Substitutions in a minibinder against an NlpC/P60 family protein

A tryptophan, set on a helix a few residues ahead of a loop, is the most distinctive residue of the site considered here. It belongs to the target, an NlpC/P60 family protein from Desulfovibrionaceae, of which this sequence may represent a single domain: MPPAWVNGYVGVPYLEEGRTASGCDCYGLVRLVQWQERGIAMPELSHLAYRKRATPEERIALGESIKAYDAAAVGWTLLQPGEPMREFDVIWLRHGGPIHFGVAIDRRTMLHVEEGADAVLERLDTVQWKNRILGVYRHA

The starting design was a helical minibinder of 85 residues: NIIEKLLKQMEKLLKEFEEAGLTNTPAYKFFKEMFETFVKLFEEFKKTGKLSPKAEKTFVKGMKEFLKTAKKKLKALEKAQKEKQ

The two are predicted to dock like this:
């Protein structure tokens, strides 16, 4: 059974650069969940969060920005390869060109939103998703 | 007020990055954005007063961790500048 808090977010519509319950992009949904459910502050990242075109250089720069954020971030730790996900972990994915984000609801399922859809739950242990995970971050 | 005290310390630390000539680093950009985020969230908190005690404690803890992490990063970057000279 999904955690009860998830019911407040399934169906949130996609909105480019959106950061509220009225509409979120992929990062905005994660940020909203962490703030509303846990009181954890995450930056807006609106100037870096998504690009329709991503050159190899732009993807590397975004990755370095995320690592710098992690090094500067307030309590987030990158999980070691093979560590299982758990509720509220932030998942960083290669999906659809731009860097994509989701929030874990358990060891194999994420809540996320992408352009063209409302927020949904997705199983990450499938062929479609399991090779797309770039990193998983956990708050202390 | 502890939150205002912590915000003042964060602002001072960002000025130290600026005085060290480190504003073009990815670290400075993220610390500045995080500072602005803490300011915005504090203003929302003042207007609404609606965080649970646990969430408020988490917010304060996040501010303290910001200061610890940013101080470490500043020190590391300043050391790297000296080693290049």
């Amino acid at each position: 059974m999904p955690p009860a808090w998830v019911n407040g977010y399934v169906g949130v519509p996609y909105l480019e650069e959106g950061r509220t319950a009225s509409g979120c992009d992929c990062y905005g949904l994660v940020r909203l969940v962490q703030w509303q459910e846990r009181g954890i502050a995450m930056p807006e990242l609106s100037h870096l969060a998504y690009r329709k075109r991503a050159t190899p250089e732009e993807r590397i720069a975004l990755g370095e920005s995320i690592k710098a954020y992690d090094a500067a971030a307030v309590g987030w730790t990158l999980l070691q390869p093979g560590e299982p996900m758990r509720e509220f972990d932030v998942i960083w994915l290669r999906h659809g060109g731009p860097i994509h984000f989701g929030v874990a609801i358990d060891r194999r399922t994420m809540l996320h939103v992408e352009e063209g859809a409302d927020a949904v739950l997705e199983r990450l242990d499938t062929v479609q998703w399991k090779n797309r995970i770039l990193g998983v971050y956990r708050h202390a | 007020n502890i939150i205002e005290k912590l915000l003042k310390q964060m602002e001072k630390l960002l000025k130290e990055f600026e005085e060290a000539g480190l504003t073009n680093t990815p670290a400075y950009k993220f610390f500045k954005e995080m500072f602005e985020t803490f300011v915005k969230l504090f203003e929302e908190f003042k207007k609404t007063g609606k965080l649970s005690p646990k969430a408020e404690k988490t917010f304060v803890k996040g501010m303290k961790e910001f200061l610890k992490t940013a101080k470490k990063k500043l020190k590391a970057l300043e050391k790297a500048q000296k080693e290049k000279q």

Nothing here was measured, since all structures were predicted and every verdict on binding was computed from their interfaces. Each mutant was made from the parent, meaning the best design at that point. The starting design could not be placed on the target with confidence.

G62A, in the binder's third helix, was predicted to be damaging. Alanine generally suits a helix better than glycine, but neither version docked convincingly, so there were no contacts to explain the result.

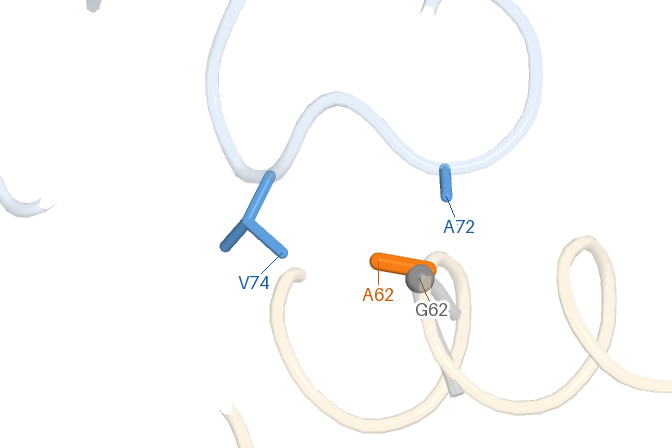
G62A near target Ala72 and Val74, with the old binder laid onto the new pose, the old side chain gray, the new one orange and target residues blue. Dashes in these pictures mark polar contacts in a single prediction; a bond that most other predictions lack is treated as absent in the text.

With P26V+L41I+F45Y, all in the second helix, predicted affinity fell. The mutant gained β-branched side chains and an aromatic hydroxyl, and its position on the target remained uncertain.

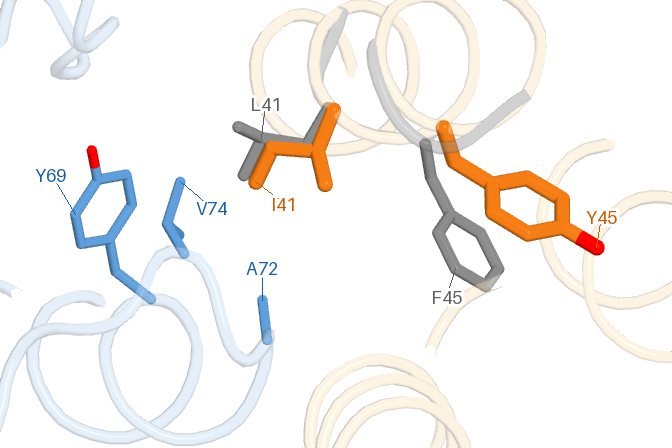
L41I and F45Y with target Tyr69, Ala72 and Val74, the old binder overlaid on the new pose.

P26D+F38Y+F59V+E65W reduced predicted binding. These substitutions redistributed charge and aromatic bulk over the second and third helices, without yielding an interface reliable enough to interpret.

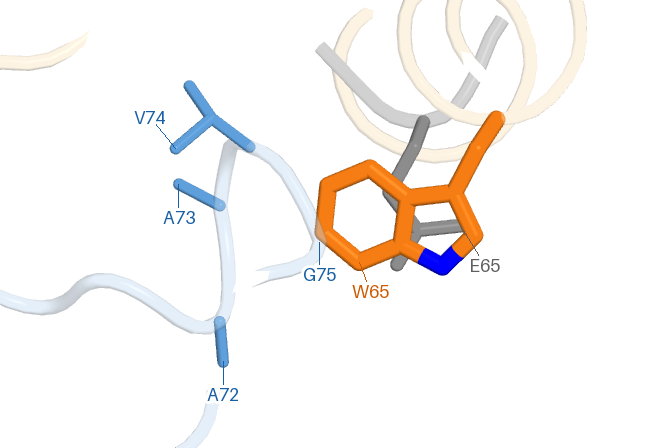
E65W beside target Ala72, Ala73, Val74 and Gly75.

Predicted affinity decreased with L51D. A carboxylate replaced a hydrophobic side chain in a binder loop, and the binder still had no settled placement.

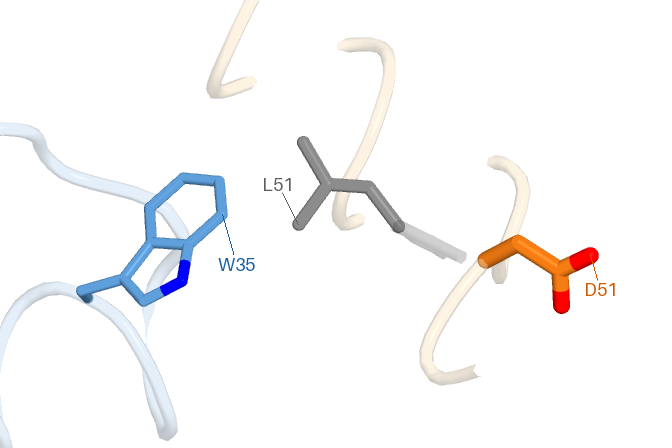
L51D beside target Trp35.

L51V+F66P+T69K was predicted to be damaging. Proline may have disturbed the third helix, but with no dependable model of the complex, its effect could not be separated from those of the smaller loop residue and the added lysine.

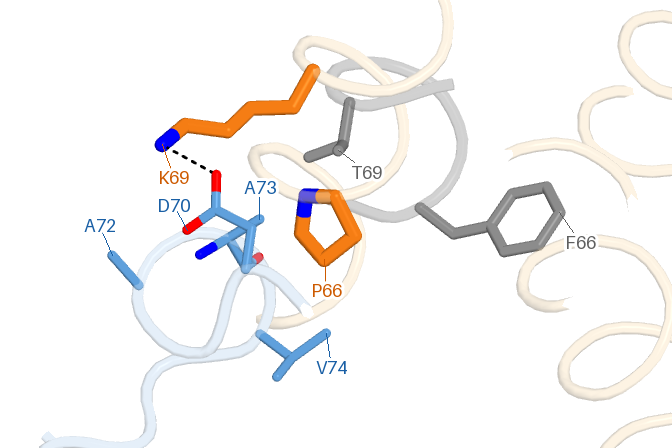
T69K and F66P near target Asp70, Ala73 and Val74, the old binder overlaid on the new pose.

With L41F, in the second helix, predicted affinity rose sharply. The leucine version had no defined binding mode, whereas binder Phe41 settled against target Arg31, Trp35 and Ala41. A flat, nonpolar ring probably suited the indole, the aliphatic stem of the arginine and the alanine methyl better than leucine could. This mutant became the parent.

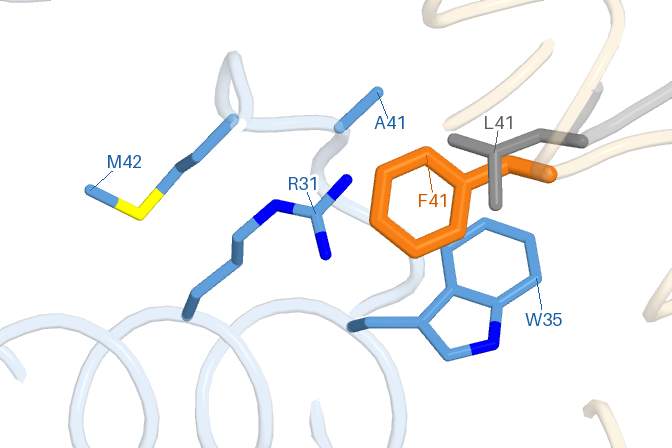
L41F among target Arg31, Trp35, Ala41 and Met42.

Predicted binding was reduced by F41H+E44S+F45V+L51I. Binder His41 kept target Trp35 and Ala41 but lost Arg31. Val45 still met Trp35, while Ile51 only grazed it and Ser44 gave up the glutamate's marginal contact. Binder Glu33 gained hydrogen bonds to the backbone of target Glu44 and Leu45, apparently too little to offset the thinner packing around the target helix.

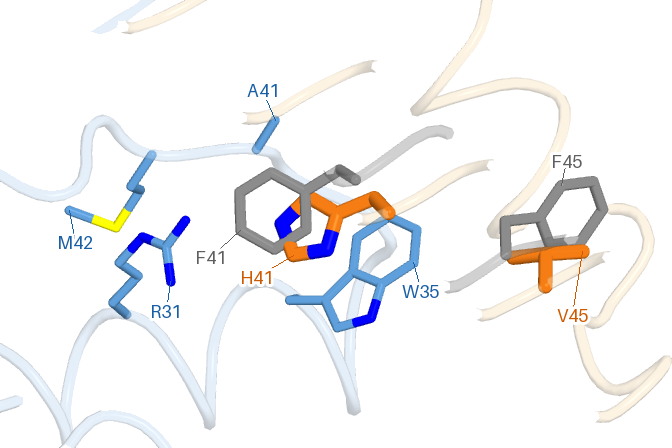
F41H and F45V with target Arg31, Trp35 and Ala41.

F41W+E65H+F66N sent predicted affinity steeply down, and the binder could no longer be placed reliably. Binder Glu65 and Phe66 had only brushed target Ala73, so an oversized indole in place of Phe41 is a plausible cause. Trading Phe66 for asparagine could also have weakened the binder's own fold.

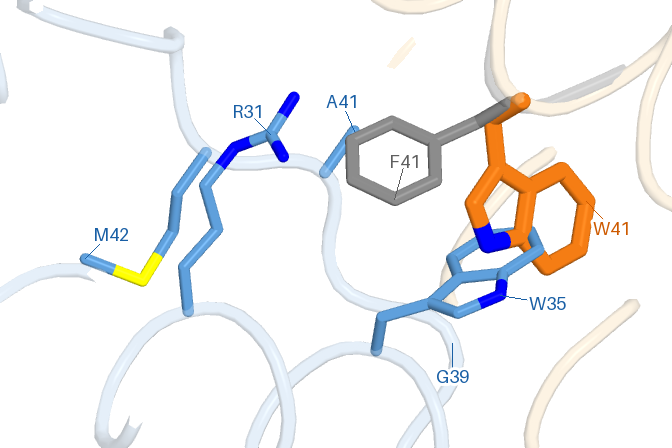
F41W laid onto the parent's pose, with target Arg31, Trp35, Gly39 and Ala41.

E33D+T37S+E65L+T69A improved predicted binding. In the second helix, binder Glu33 had hydrogen-bonded to target Tyr69; the shorter Asp33 lay against target Pro43 and Glu44 and bonded to the backbone of Glu44 and Leu45. Where binder Thr37 had rested on target Ala41, Ser37 hydrogen-bonded to target Arg31 and the backbone of Met42 and Glu44. A loop often leaves peptide groups free for short polar side chains like these.

In the third helix, binder Leu65 met target Val74, replacing the glutamate's faint touch on target Ala73, and binder Ala69 kept the threonine's contact with Ala73. No single substitution could be credited, and all four were carried forward in the new parent.

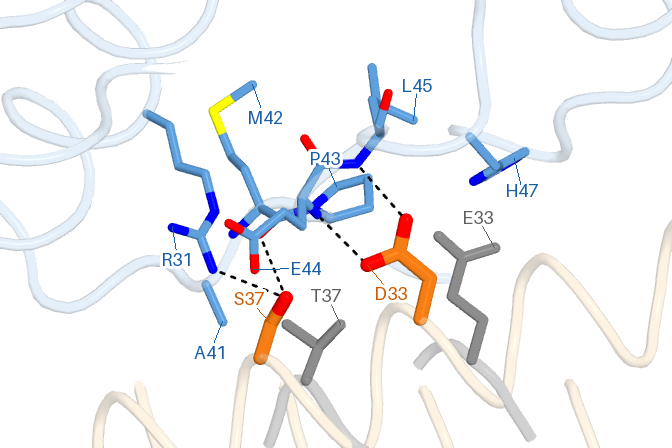
E33D and T37S with target Arg31, Met42, Pro43, Glu44 and Leu45.

F30Y, in the second helix, left predicted binding essentially unchanged. Binder Phe30 had lain against target Tyr69 and Val74. The tyrosine kept Tyr69, exchanged Val74 for Pro43 and Ala72, and hydrogen-bonded to the Ala72 backbone. Meanwhile binder Ser37 lost its bond to target Glu44, and binder Phe45 left Trp35. Gains and losses seem to have cancelled, and the parent was retained.

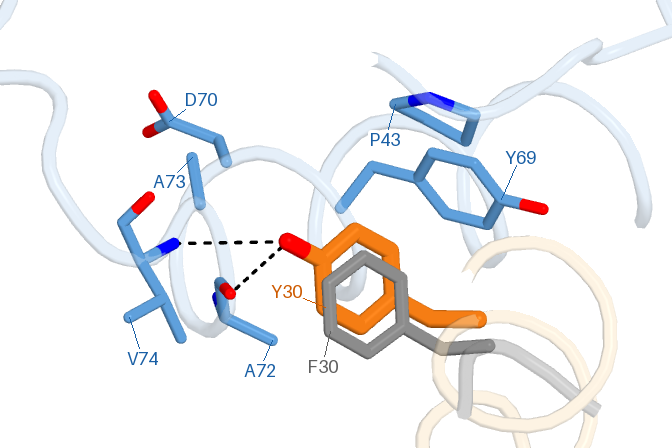
F30Y among target Pro43, Tyr69, Ala72 and Val74.

D33M+M34V+K40I+F41Y was predicted to be severely damaging. Binder Met33 lay along the target loop with a main-chain hydrogen bond to Glu44, but had no carboxylate to reproduce the aspartate's bonds. Val34 lost the methionine's reach to target Ala41 and Met42, and Ile40 removed the lysine's salt bridge to target Glu44. Binder Tyr41 preserved the ring contacts and added a hydrogen bond to target Arg31, so the losses along the loop look the likelier cause.

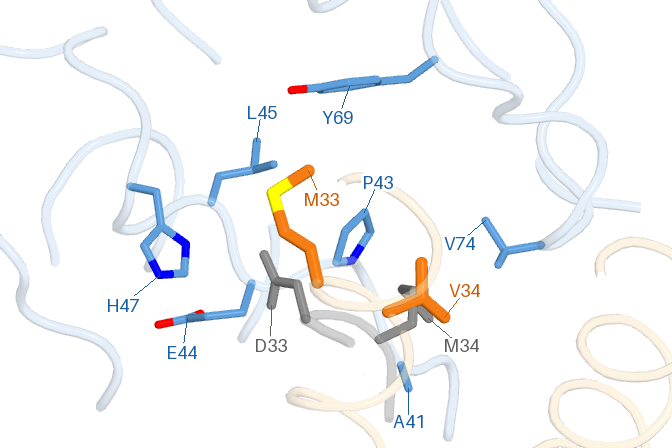
D33M and M34V with target Ala41, Pro43, Glu44, Leu45 and Val74.

Predicted affinity fell greatly with M34E+E44I+T58I, and the docking became uncertain. In the parent, binder Met34 had covered target Ala41, Met42, Pro43 and Val74, binder Glu44 had hydrogen-bonded to target Trp35, and binder Thr58 had touched target Ile40. A charge on the methionine's nonpolar patch was probably costly, though the other substitutions may have contributed.

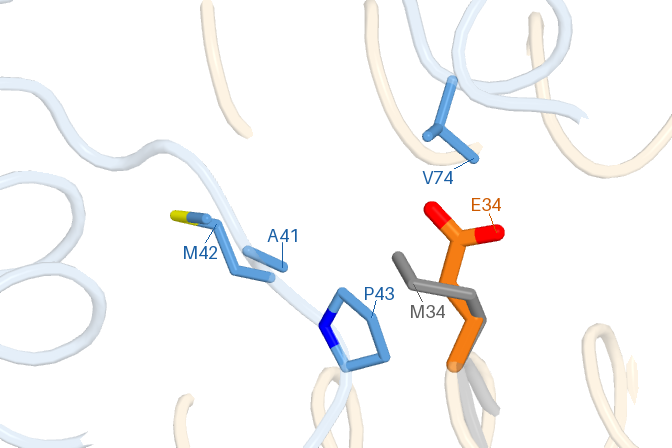
M34E laid onto the parent's pose, with target Ala41, Met42, Pro43 and Val74.

A69L, in the third helix, decreased predicted affinity. Alanine and leucine both sat against target Ala73, so the contacts do not explain the difference; the extra bulk found no new partner.

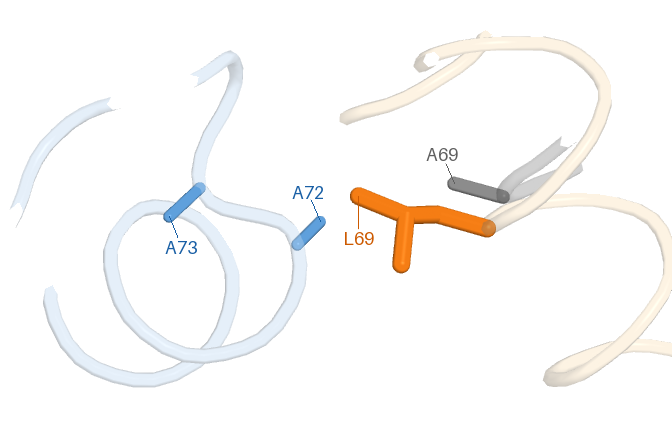
A69L beside target Ala72 and Ala73.

F30M was predicted to be tolerated, with little net change. Binder Met30 kept target Tyr69, lost Val74 and reached Pro43, Leu45 and Ser65. Elsewhere, binder Phe59 gained target Ala41, while the losses included the bond from binder Ser37 to target Met42. Position 30 apparently accepted a flexible hydrophobic chain as readily as a ring. The parent kept Phe30.

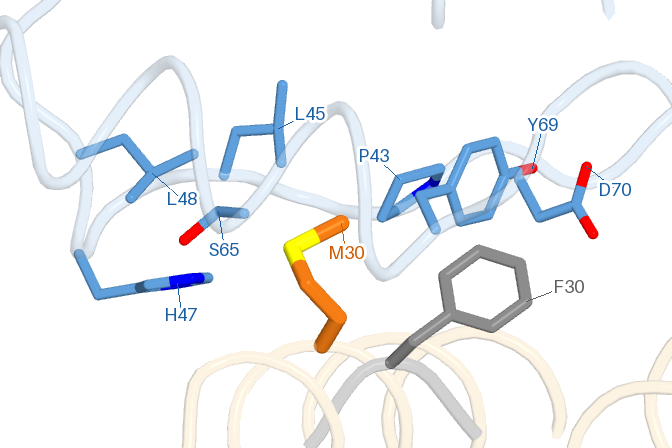
F30M among target Pro43, Leu45, Ser65 and Tyr69.

With F31Y+D33E+L51M+T58V, predicted binding was greatly reduced. Binder Tyr31 traded packing on target Ala73 for a hydrogen bond to Asp70. The longer binder Glu33 shifted along the target loop, leaving Pro43 and Glu44 and bonding to Leu45, Ser46 and His47. Binder Met51 lost the leucine's hold on target Trp35, while Val58 stayed on target Ile40. The new hydrogen bonds may not have repaid the lost packing and the cost of stripping water from polar groups.

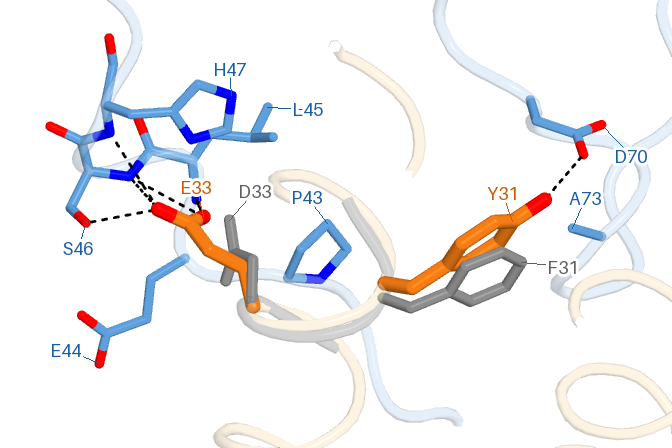
D33E and F31Y with target Leu45, Ser46, His47, Asp70 and Ala73.

S37Y+E44S+L51W brought a large fall in predicted affinity and left no trustworthy complex. Binder Ser37 had fitted between target Arg31 and the loop backbone, where a tyrosine probably lacked room. Binder Glu44 and Leu51 had both contacted target Trp35, however, so that end of the interface was altered too.

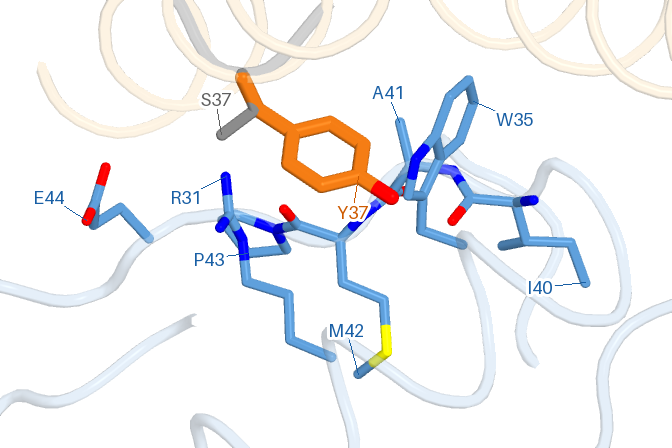
S37Y laid onto the parent's pose, with target Arg31, Trp35, Met42 and Glu44.

F31L+F41I+T58Y was predicted to be highly damaging, and the binding mode was no longer well defined. Binder Phe31 had contacted target Ala73, and Thr58 target Ile40. Removing the Phe41 ring from target Arg31, Trp35 and Ala41 is the natural suspect, given the earlier behavior of leucine there, although this mutant did not isolate it.

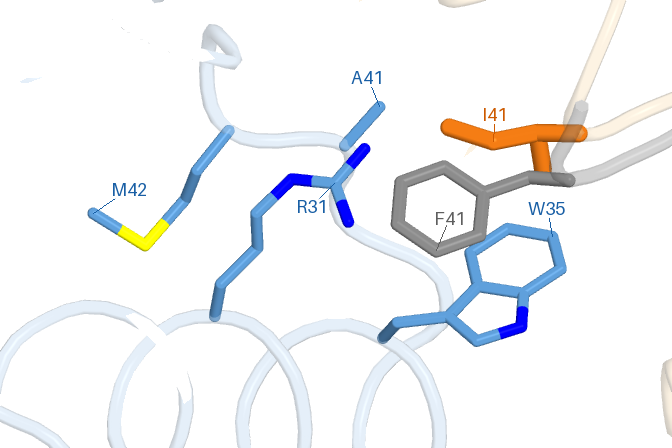
F41I with target Arg31, Trp35, Ala41 and Met42.

Predicted affinity increased with K29I+M34L+F38M, all in the second helix. Binder Lys29 had made no consistent contact, whereas Ile29 leaned on target His47. Leu34 held target Ala41, Met42 and Pro43 but released Val74, and Met38 sat on Ala41 as the phenylalanine had. Binder Phe30 gained target Pro43, while binder Glu44 and Phe45 stopped packing against Trp35. A better nonpolar fit along the target loop may account for the gain, which belongs to the set as a whole. This mutant became the parent.

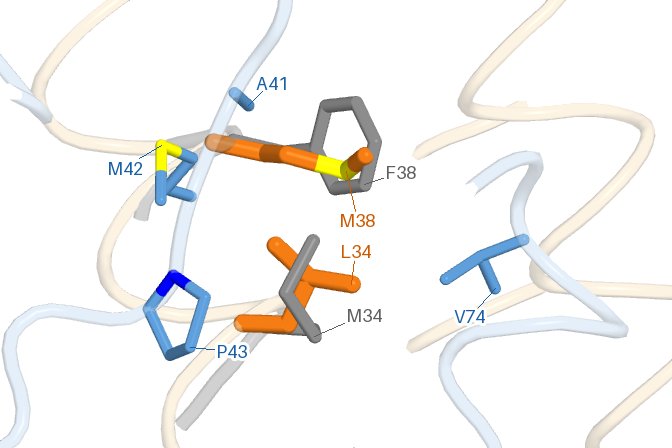
M34L and F38M with target Ala41, Met42, Pro43 and Val74.

L34E sharply reduced predicted binding. Binder Glu34 touched target Pro43 and Val74 but abandoned Ala41 and Met42, and binder Phe30 and Leu65 lost Pro43 and Val74, respectively. The likely reason is that this nonpolar patch offered a carboxylate nothing in return for its lost water, which also fits the earlier mutant containing M34E.

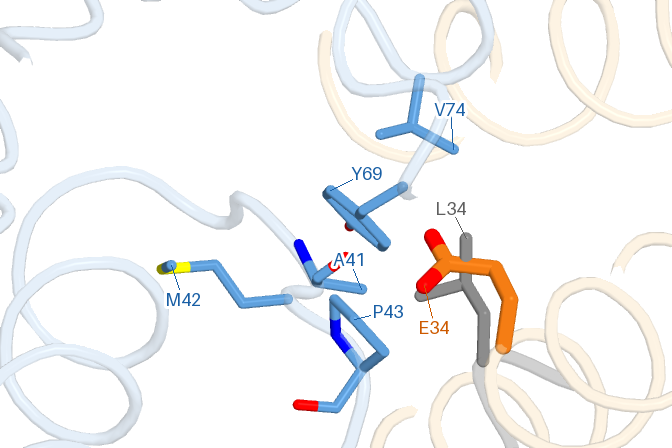
L34E among target Ala41, Met42, Pro43 and Val74.

The best design overall carried K29I+E33D+M34L+T37S+F38M+L41F+E65L+T69A, with a confidently modelled interface and predicted binding far better than at the start. Its sequence was: NIIEKLLKQMEKLLKEFEEAGLTNTPAYIFFKDLFESMVKFFEEFKKTGKLSPKAEKTFVKGMKLFLKAAKKKLKALEKAQKEKQ

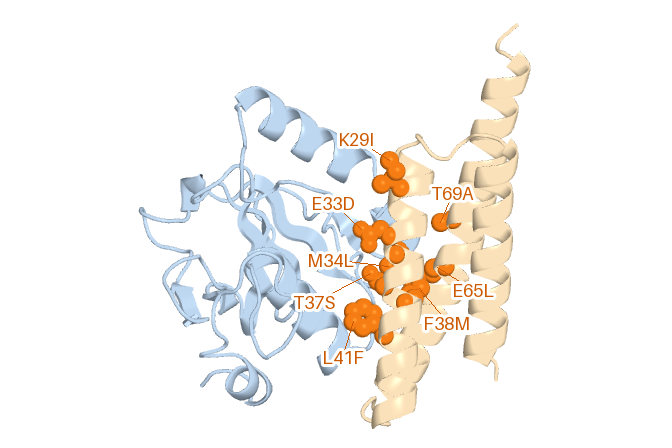
The whole final complex, with the target pale blue, the binder pale orange and the side chains that differ from the start as orange spheres.

The predictions favored a binder that laid its second helix along the target loop from Ala41 to His47, with phenylalanine at binder position 41 against target Arg31, Trp35 and Ala41. That ring was the one substitution shown to raise predicted affinity by itself. Along the loop, they favored leucine or methionine at binder position 34 and short polar residues, Asp33 and Ser37, to bond with the target backbone, with Lys40 pairing with target Glu44. Support for these polar residues came only from combined substitutions.

Nonpolar contacts completed the modelled interface, with binder Leu51 and Phe59 on target Trp35, Met38 on target Ala41, Ile29 on target His47, Leu65 on target Val74 and a small Ala69 on target Ala73. Binder position 30, beside target Tyr69, accepted phenylalanine, tyrosine or methionine.

The predictions argued most directly against glutamate at binder position 34 and, less strongly, leucine at 69. With less certainty, they also disfavored histidine, tryptophan or isoleucine at 41, a bulky residue at 37 and a longer one at 33. Added hydrogen bonds did not reliably improve predicted binding when existing contacts were given up along the way.